The target is a gamma-glutamylcyclotransferase family protein from Seohaeicola.

Target sequence: MSRMRWKAAALGGAIVGLWGLIAHMPVYLPPVTPAMLDAQPAQDSGPQDVFGYATLKHSLLRFVVIGRPVSAAPAQLEGFLREGRDLRRDSGSVVAGQVFTVGPEGLLRLDRYERLGERYRRDLRTLNDGRDVWVYQLLPAARQ

Starting minibinder: SLAARALRAFLEVLLAAVREQARQERERQRGRPRAYLEQIAREYEADLEDMREQFEYVARRLQ

The predicted pose of the binder on its target:
Amino acid sequence: MSRMRWKAAALGGAIVGLWGLIAHMPVYLPPVTPAMLDAQPAQDSGPQDVFGYATLKHSLLRFVVIGRPVSAAPAQLEGFLREGRDLRRDSGSVVAGQVFTVGPEGLLRLDRYERLGERYRRDLRTLNDGRDVWVYQLLPAARQ
Amino acid sequence: SLAARALRAFLEVLLAAVREQARQERERQRGRPRAYLEQIAREYEADLEDMREQFEYVARRLQ
Repeated sequence: MSRMRWKAAALGGAIVGLWGLIAHMPVYLPPVTPAMLDAQPAQDSGPQDVFGYATLKHSLLRFVVIGRPVSAAPAQLEGFLREGRDLRRDSGSVVAGQVFTVGPEGLLRLDRYERLGERYRRDLRTLNDGRDVWVYQLLPAARQ
Repeated sequence: SLAARALRAFLEVLLAAVREQARQERERQRGRPRAYLEQIAREYEADLEDMREQFEYVARRLQ
């Protein structure tokens, strides 16, 4: 057996293992908290739309956090202005971002990543096209 | 620990990919006003900093 075939098998095993970890065992995310469980939509609410204006605009980050590839579409949120990693209400302003859809586990993974209740809160906002989307904003204690 | 080192290595790969996207975006936006290009750069820097903070939080807890 050539050294090249052994290296290819080892690489394949590592990729499968990494995929399984991302999909099923996200120990690299902050832990679930009671605040996150209290914030989950009702059990039968169906898919949830999320608006990402900062880190969540990046597809690789969405994949790692959500545990599967998630495509997003461009969208705009009226009445807000992006300041760093946060939003400030500002009538007349528009924030460009991305909208994507997650199930219950995906939303919980996003809450873990954002450390909902500690660093971020999320509120339901309505886009220009009538869709209701979750938007993460920094809690006052997390602002500079 | 080995887990913390692995997470930090993964973080550096993620940050490198985002930096490359930032470079490509600046090239696509050549000719735009300087203030617009500076805004895009600040937004990418804020994203990189936030990603680093969140993964470092977990990495510290794995040690």

Every structure here is a computed model of the target with its binder, so the binding outcomes are predictions rather than measurements.

Q: Is Glu53Gln, in the binder's second helix, an upgrade?

A: No, it is predicted to be more of a sidegrade. Glu53 forms salt bridges with the target's Arg85 and Arg119, while neutral glutamine hydrogen-bonds to Arg85. A new salt bridge from binder Glu43 to target Lys57 may help offset the loss. The starting sequence remains the working design.

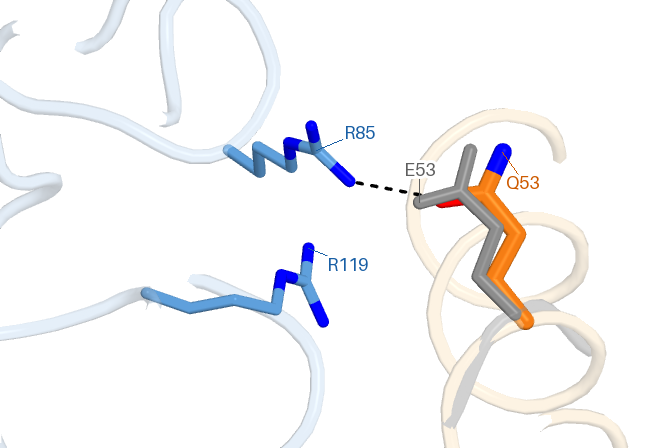
Glu53Gln beside target Arg85 and Arg119, with the old side chain gray, the new one orange and target residues blue. The close-ups each come from a single predicted structure, whose polar contacts are dashed; the text follows the consensus of the predictions, so the two can differ.

Q: Does Asp50Trp/Tyr57Leu reduce binding to the target?

A: Yes, predicted binding drops sharply. Both edits sit in the second helix. Tryptophan lies against target Arg85, Arg119 and Tyr120 but cannot replace aspartate's salt bridges to those arginines. Leucine gives up tyrosine's packing against target Pro30 and only grazes Arg115. Either loss could be responsible, and neither edit is kept.

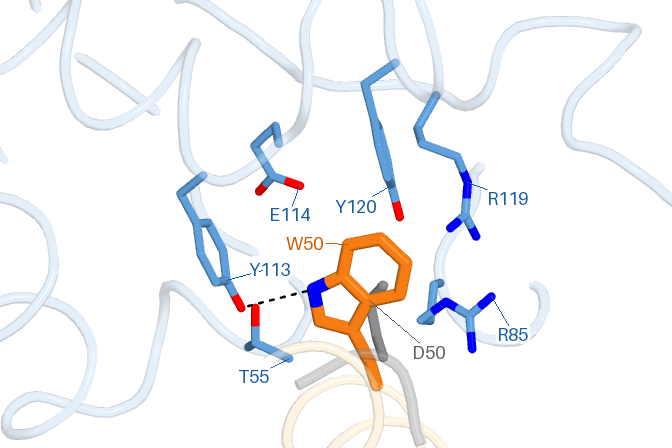
Asp50Trp among target Thr55, Arg85, Tyr113, Arg119 and Tyr120.

Q: If Ala46Ser/Met51Asp were made, would binding suffer?

A: Yes, modelled binding would suffer badly. Met51 rests against target Thr55, His58 and Leu61. Aspartate keeps only Thr55 of these, adding a hydrogen bond to target Tyr113, and its charge probably suits this partly oily patch poorly. Serine also loses Ala46's contact with target Gly84, so the blame may be shared.

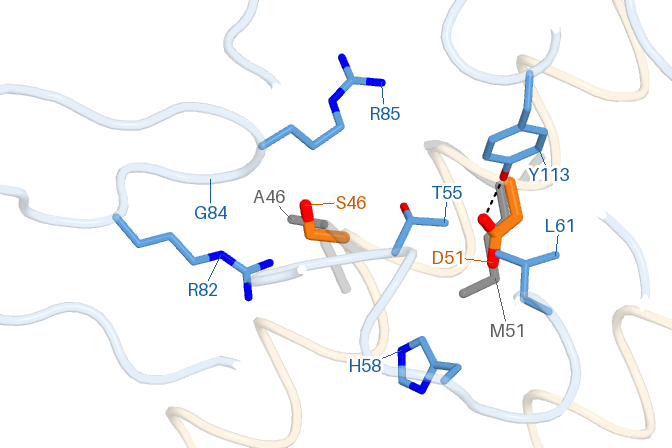
Met51Asp and Ala46Ser near target Thr55, His58, Leu61 and Gly84.

Q: Is Leu7Phe/Asp50Asn an upgrade?

A: No, it is a predicted downgrade. Phe7, in the binder's first helix, makes fuller contact with target Tyr28 than leucine does. Asn50 hydrogen-bonds to target Tyr120 but forfeits the salt bridges to Arg85 and Arg119. The missing charge is a plausible cause, though the pair leaves that unproven.

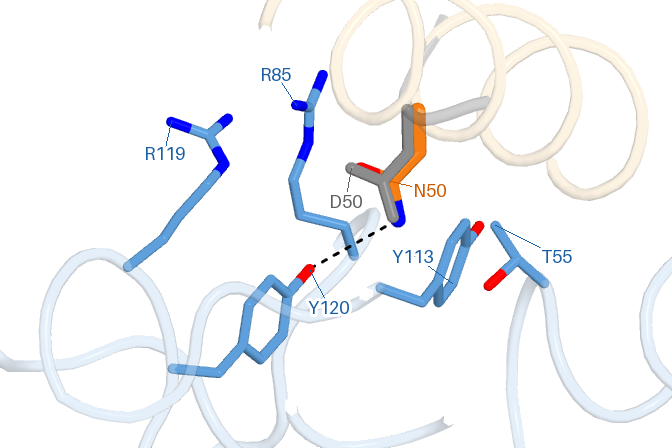
Asp50Asn with target Thr55, Arg85, Arg119 and Tyr120.

Q: Does Leu14Arg reduce binding to the target?

A: Yes, the predicted loss is large. Leu14 sits in the first helix against target Leu60, and a charged side chain is likely unwelcome on that hydrophobic surface. The mutant cannot be placed reliably in the model, so its contacts offer no firmer explanation.

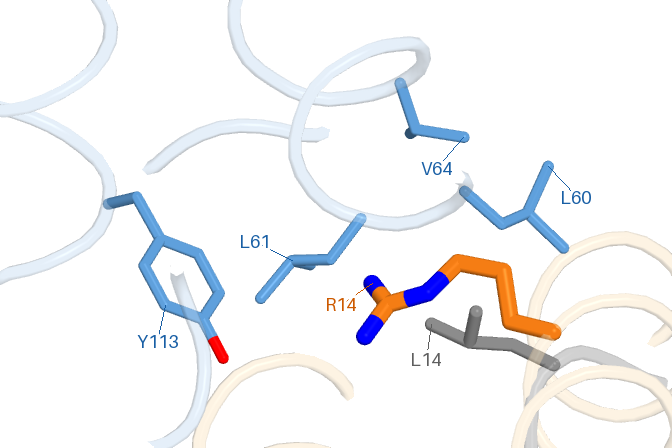
Leu14Arg near target Leu60, Leu61 and Val64.

Q: With Glu43His/Phe55Tyr, would binding suffer?

A: No, it is expected to hold steady. Like glutamate, His43 leans on target Arg82 and hydrogen-bonds to it through the binder's backbone, a bond that needs no particular side chain. Tyr55 loses phenylalanine's contact with target Leu61, which binder Leu14 now touches. The working design stays unchanged.

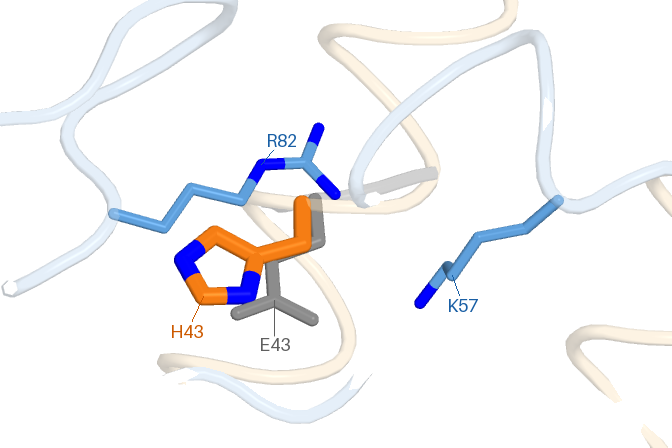
Glu43His beside target Lys57 and Arg82.

Q: Is Tyr57Phe an upgrade?

A: No, the prediction is a sidegrade, and it is not kept. Phenylalanine lies against target Pro30 and Arg115 just as tyrosine does, suggesting that the ring does the work and the hydroxyl adds little.

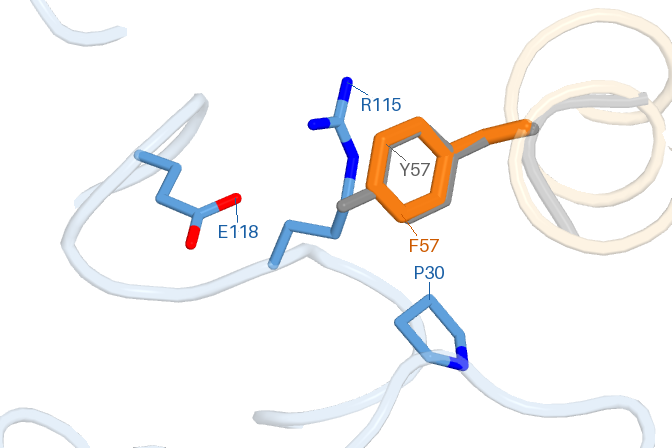
Tyr57Phe with target Pro30, Arg115 and Glu118.

Q: Does Asp50Glu reduce binding to the target?

A: No, it increases predicted binding. Glutamate keeps the salt bridges to target Arg85 and Arg119, and adds packing and a hydrogen bond with Tyr120. Its extra methylene apparently supplies reach without sacrificing charge, even though the target's like-charged Glu114 remains close. Asp50Glu joins the working design.

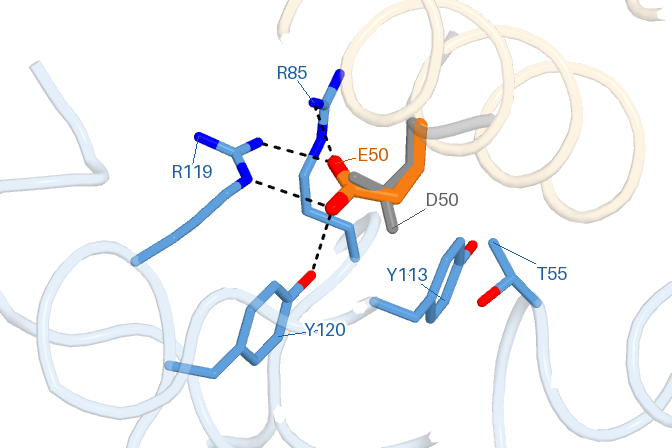
Asp50Glu among target Thr55, Arg85, Arg119 and Tyr120.

Q: If Glu43Tyr/Ala46Asp were made, would binding suffer?

A: No, computed binding would stay about level. Tyr43 trades glutamate's salt bridge with target Lys57 for a hydrogen bond to the backbone of Arg82, while Asp46 touches target Gly84 as alanine does. The exchange looks even, and neither edit is carried forward.

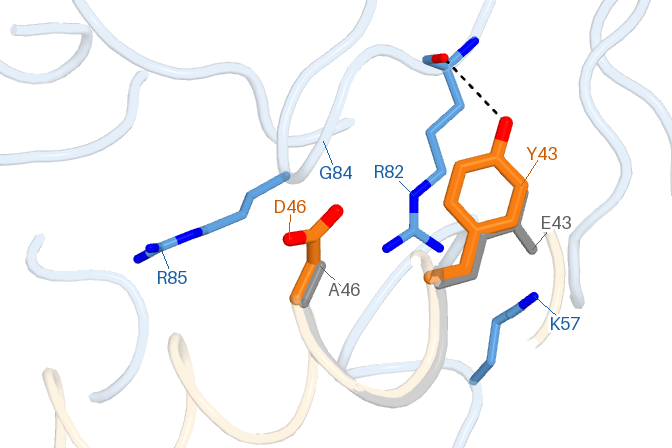
Glu43Tyr and Ala46Asp near target Lys57, Arg82, Gly84 and Arg85.

Q: Is Phe55Tyr on its own an upgrade?

A: No, it is a steep predicted downgrade. Phe55 meets target Leu61, whereas tyrosine finds no lasting partner, and binder Glu43 loses its bridge to target Lys57. The hydroxyl may fit poorly here. Yet the same edit is tolerated alongside Glu43His in the starting design, a difference the contacts do not clearly explain.

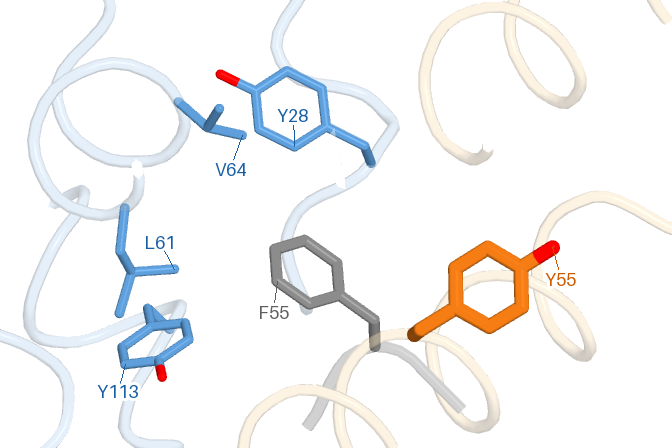
Phe55Tyr with target Tyr28, Leu61, Val64 and Tyr113.

Q: Does Gln21Tyr/Asp47Ser reduce binding to the target?

A: Yes, modelled binding falls a long way. Asp47 nestles against target Ala54, Thr55 and His58, hydrogen-bonding to His58 and forming a salt bridge with Arg82. Serine, probably too short for that network, reaches only Thr55. Tyr21 settles on target Leu60 while other first-helix contacts shift, so it may contribute too.

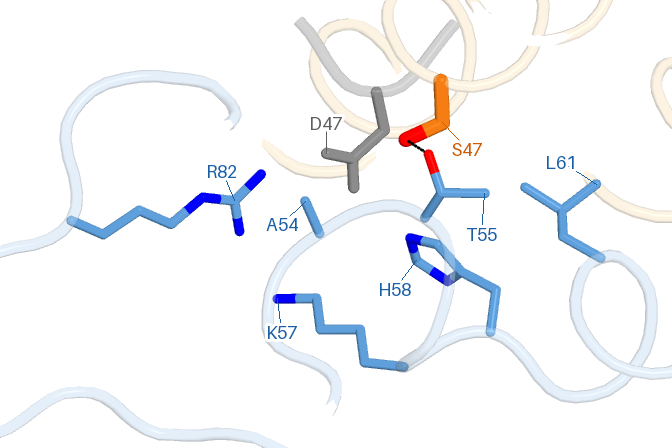
Asp47Ser among target Ala54, Thr55, His58 and Arg82.

Q: Is Val18Asn/Glu43Tyr an upgrade?

A: No, it is computed to be a downgrade. Val18 only brushes target His58, and asparagine does little more. Tyr43 again swaps the salt bridge to target Lys57 for a bond to Arg82's backbone. Since that swap is tolerated alongside Ala46Asp, suspicion falls on asparagine, a poor helix former, but the contacts do not settle it.

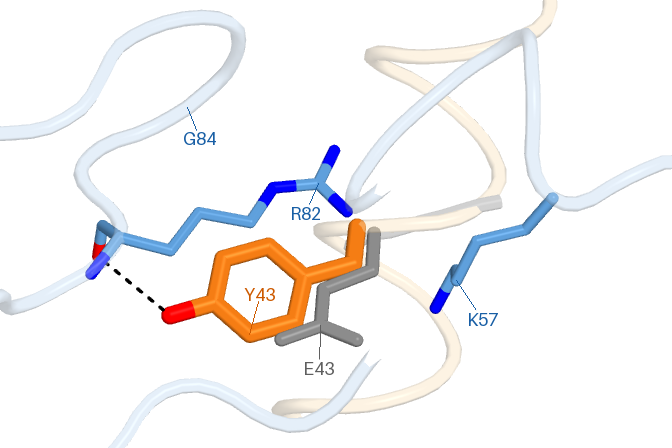
Glu43Tyr beside target Lys57, Arg82 and Gly84.

Q: Does Phe10Glu/Asp47Asn reduce binding to the target?

A: No, predicted binding rises. Asn47 preserves aspartate's packing and hydrogen-bonds to target His58, Arg82 and the backbone of Ala54, suggesting that shape and hydrogen bonding matter more here than charge. In the first helix, position 10 moves from target Leu18 and Val64 to Ile22, and binder Val13 meets target Trp19. Neither edit can claim sole credit, and both enter the working design.

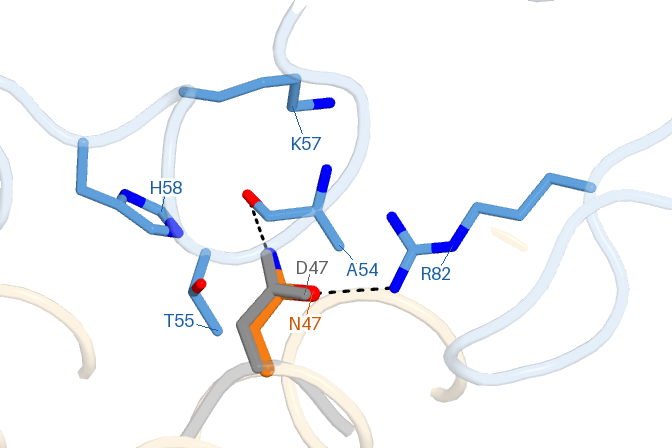
Asp47Asn with target Ala54, Thr55, His58 and Arg82.

Q: If Tyr44Asp/Met51Ile were made, would binding suffer?

A: No, it is actually predicted to improve. Asp44 exchanges tyrosine's packing against target His58 for a salt bridge with Lys57. Ile51 also lets go of His58 but stays against target Thr55 and Leu61, keeping that spot hydrophobic. The new charge pair, isoleucine's fit or both may account for the gain, and both edits are kept.

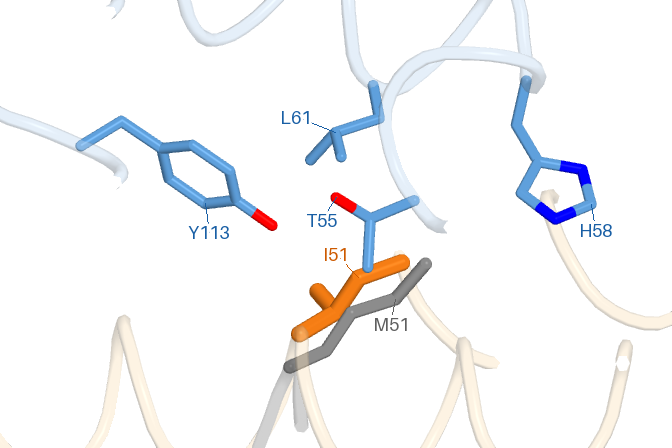
Met51Ile near target Thr55, His58, Leu61 and Tyr113.

Q: Is Tyr57Trp an upgrade?

A: No, it is a predicted sidegrade. The larger ring retains target Pro30 and Arg115 and extends to Pro31 without evident benefit. Any of the aromatic rings tried seems sufficient, and the working design keeps tyrosine.

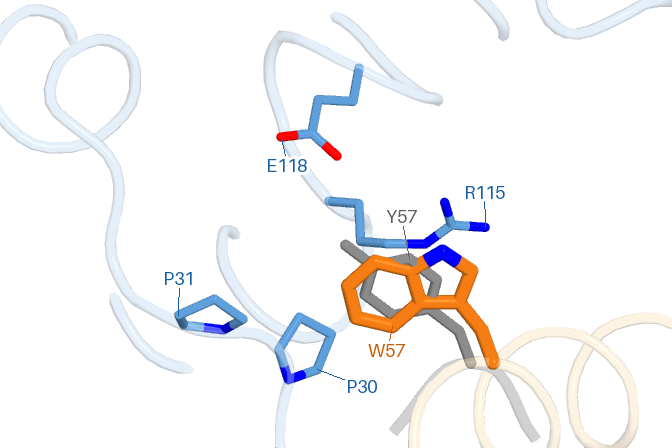
Tyr57Trp with target Pro30, Pro31 and Arg115.

Q: Does Leu14Met/Glu53Ala reduce binding to the target?

A: Yes, it lowers expected binding. Methionine keeps target Val64 but loses leucine's contact with Trp19. Alanine abandons the salt bridges to target Arg85 and Arg119 and, unlike glutamine earlier, offers no hydrogen bond in return. Either loss could matter, and the mutant is set aside.

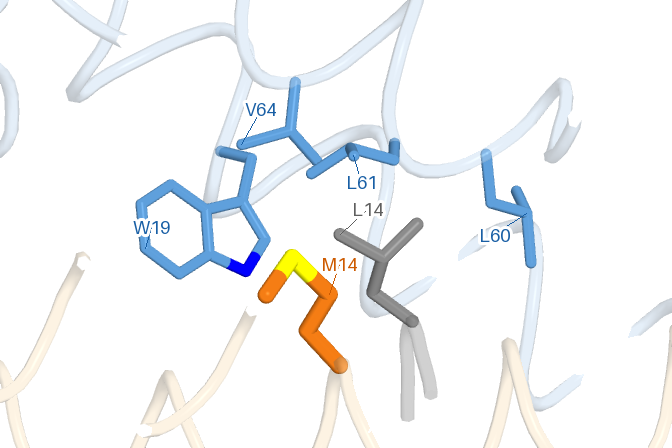
Leu14Met among target Trp19, Leu60, Leu61 and Val64.

The best design overall carries Phe10Glu/Tyr44Asp/Asp47Asn/Asp50Glu/Met51Ile. It is predicted to bind far better than the start, with a confidently modelled interface.

Final sequence: SLAARALRAELEVLLAAVREQARQERERQRGRPRAYLEQIAREDEANLEEIREQFEYVARRLQ

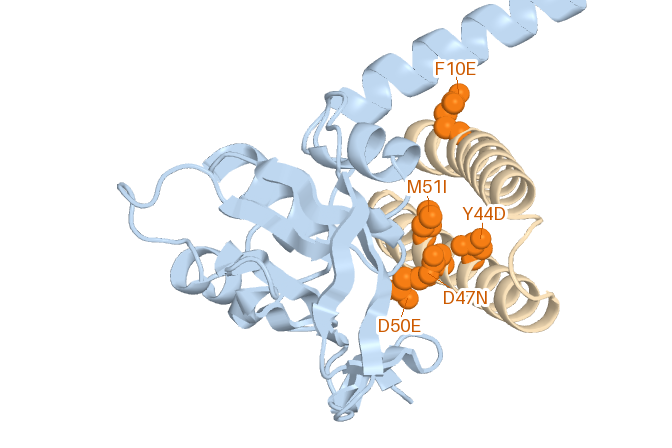
The final complex, with the target pale blue, the binder pale orange and side chains that differ from the start as orange spheres.

So what does this target want? The predictions favor a second helix that meets its basic residues with acids: binder Glu50 reaching target Arg85, Arg119 and Tyr120, Glu53 sharing those arginines (though glutamine is tolerated), and probably Asp44 facing target Lys57. At binder position 47, they lean toward an amide that links target Ala54, His58 and Arg82. Position 43, bonding through its backbone, is more forgiving.

The models also favor hydrophobic side chains at binder positions 14, 51 and 55, near target Leu61 and Val64, and an aromatic ring at 57 against target Pro30 and Arg115. They argue against arginine at 14 and make tyrosine at 55 a risk. With less certainty, because the evidence comes from paired edits, they also discourage removing the charge at 50, placing an acid at 51, putting asparagine at 18, or shrinking the side chains at 47, 53 and 57 to serine, alanine and leucine, respectively.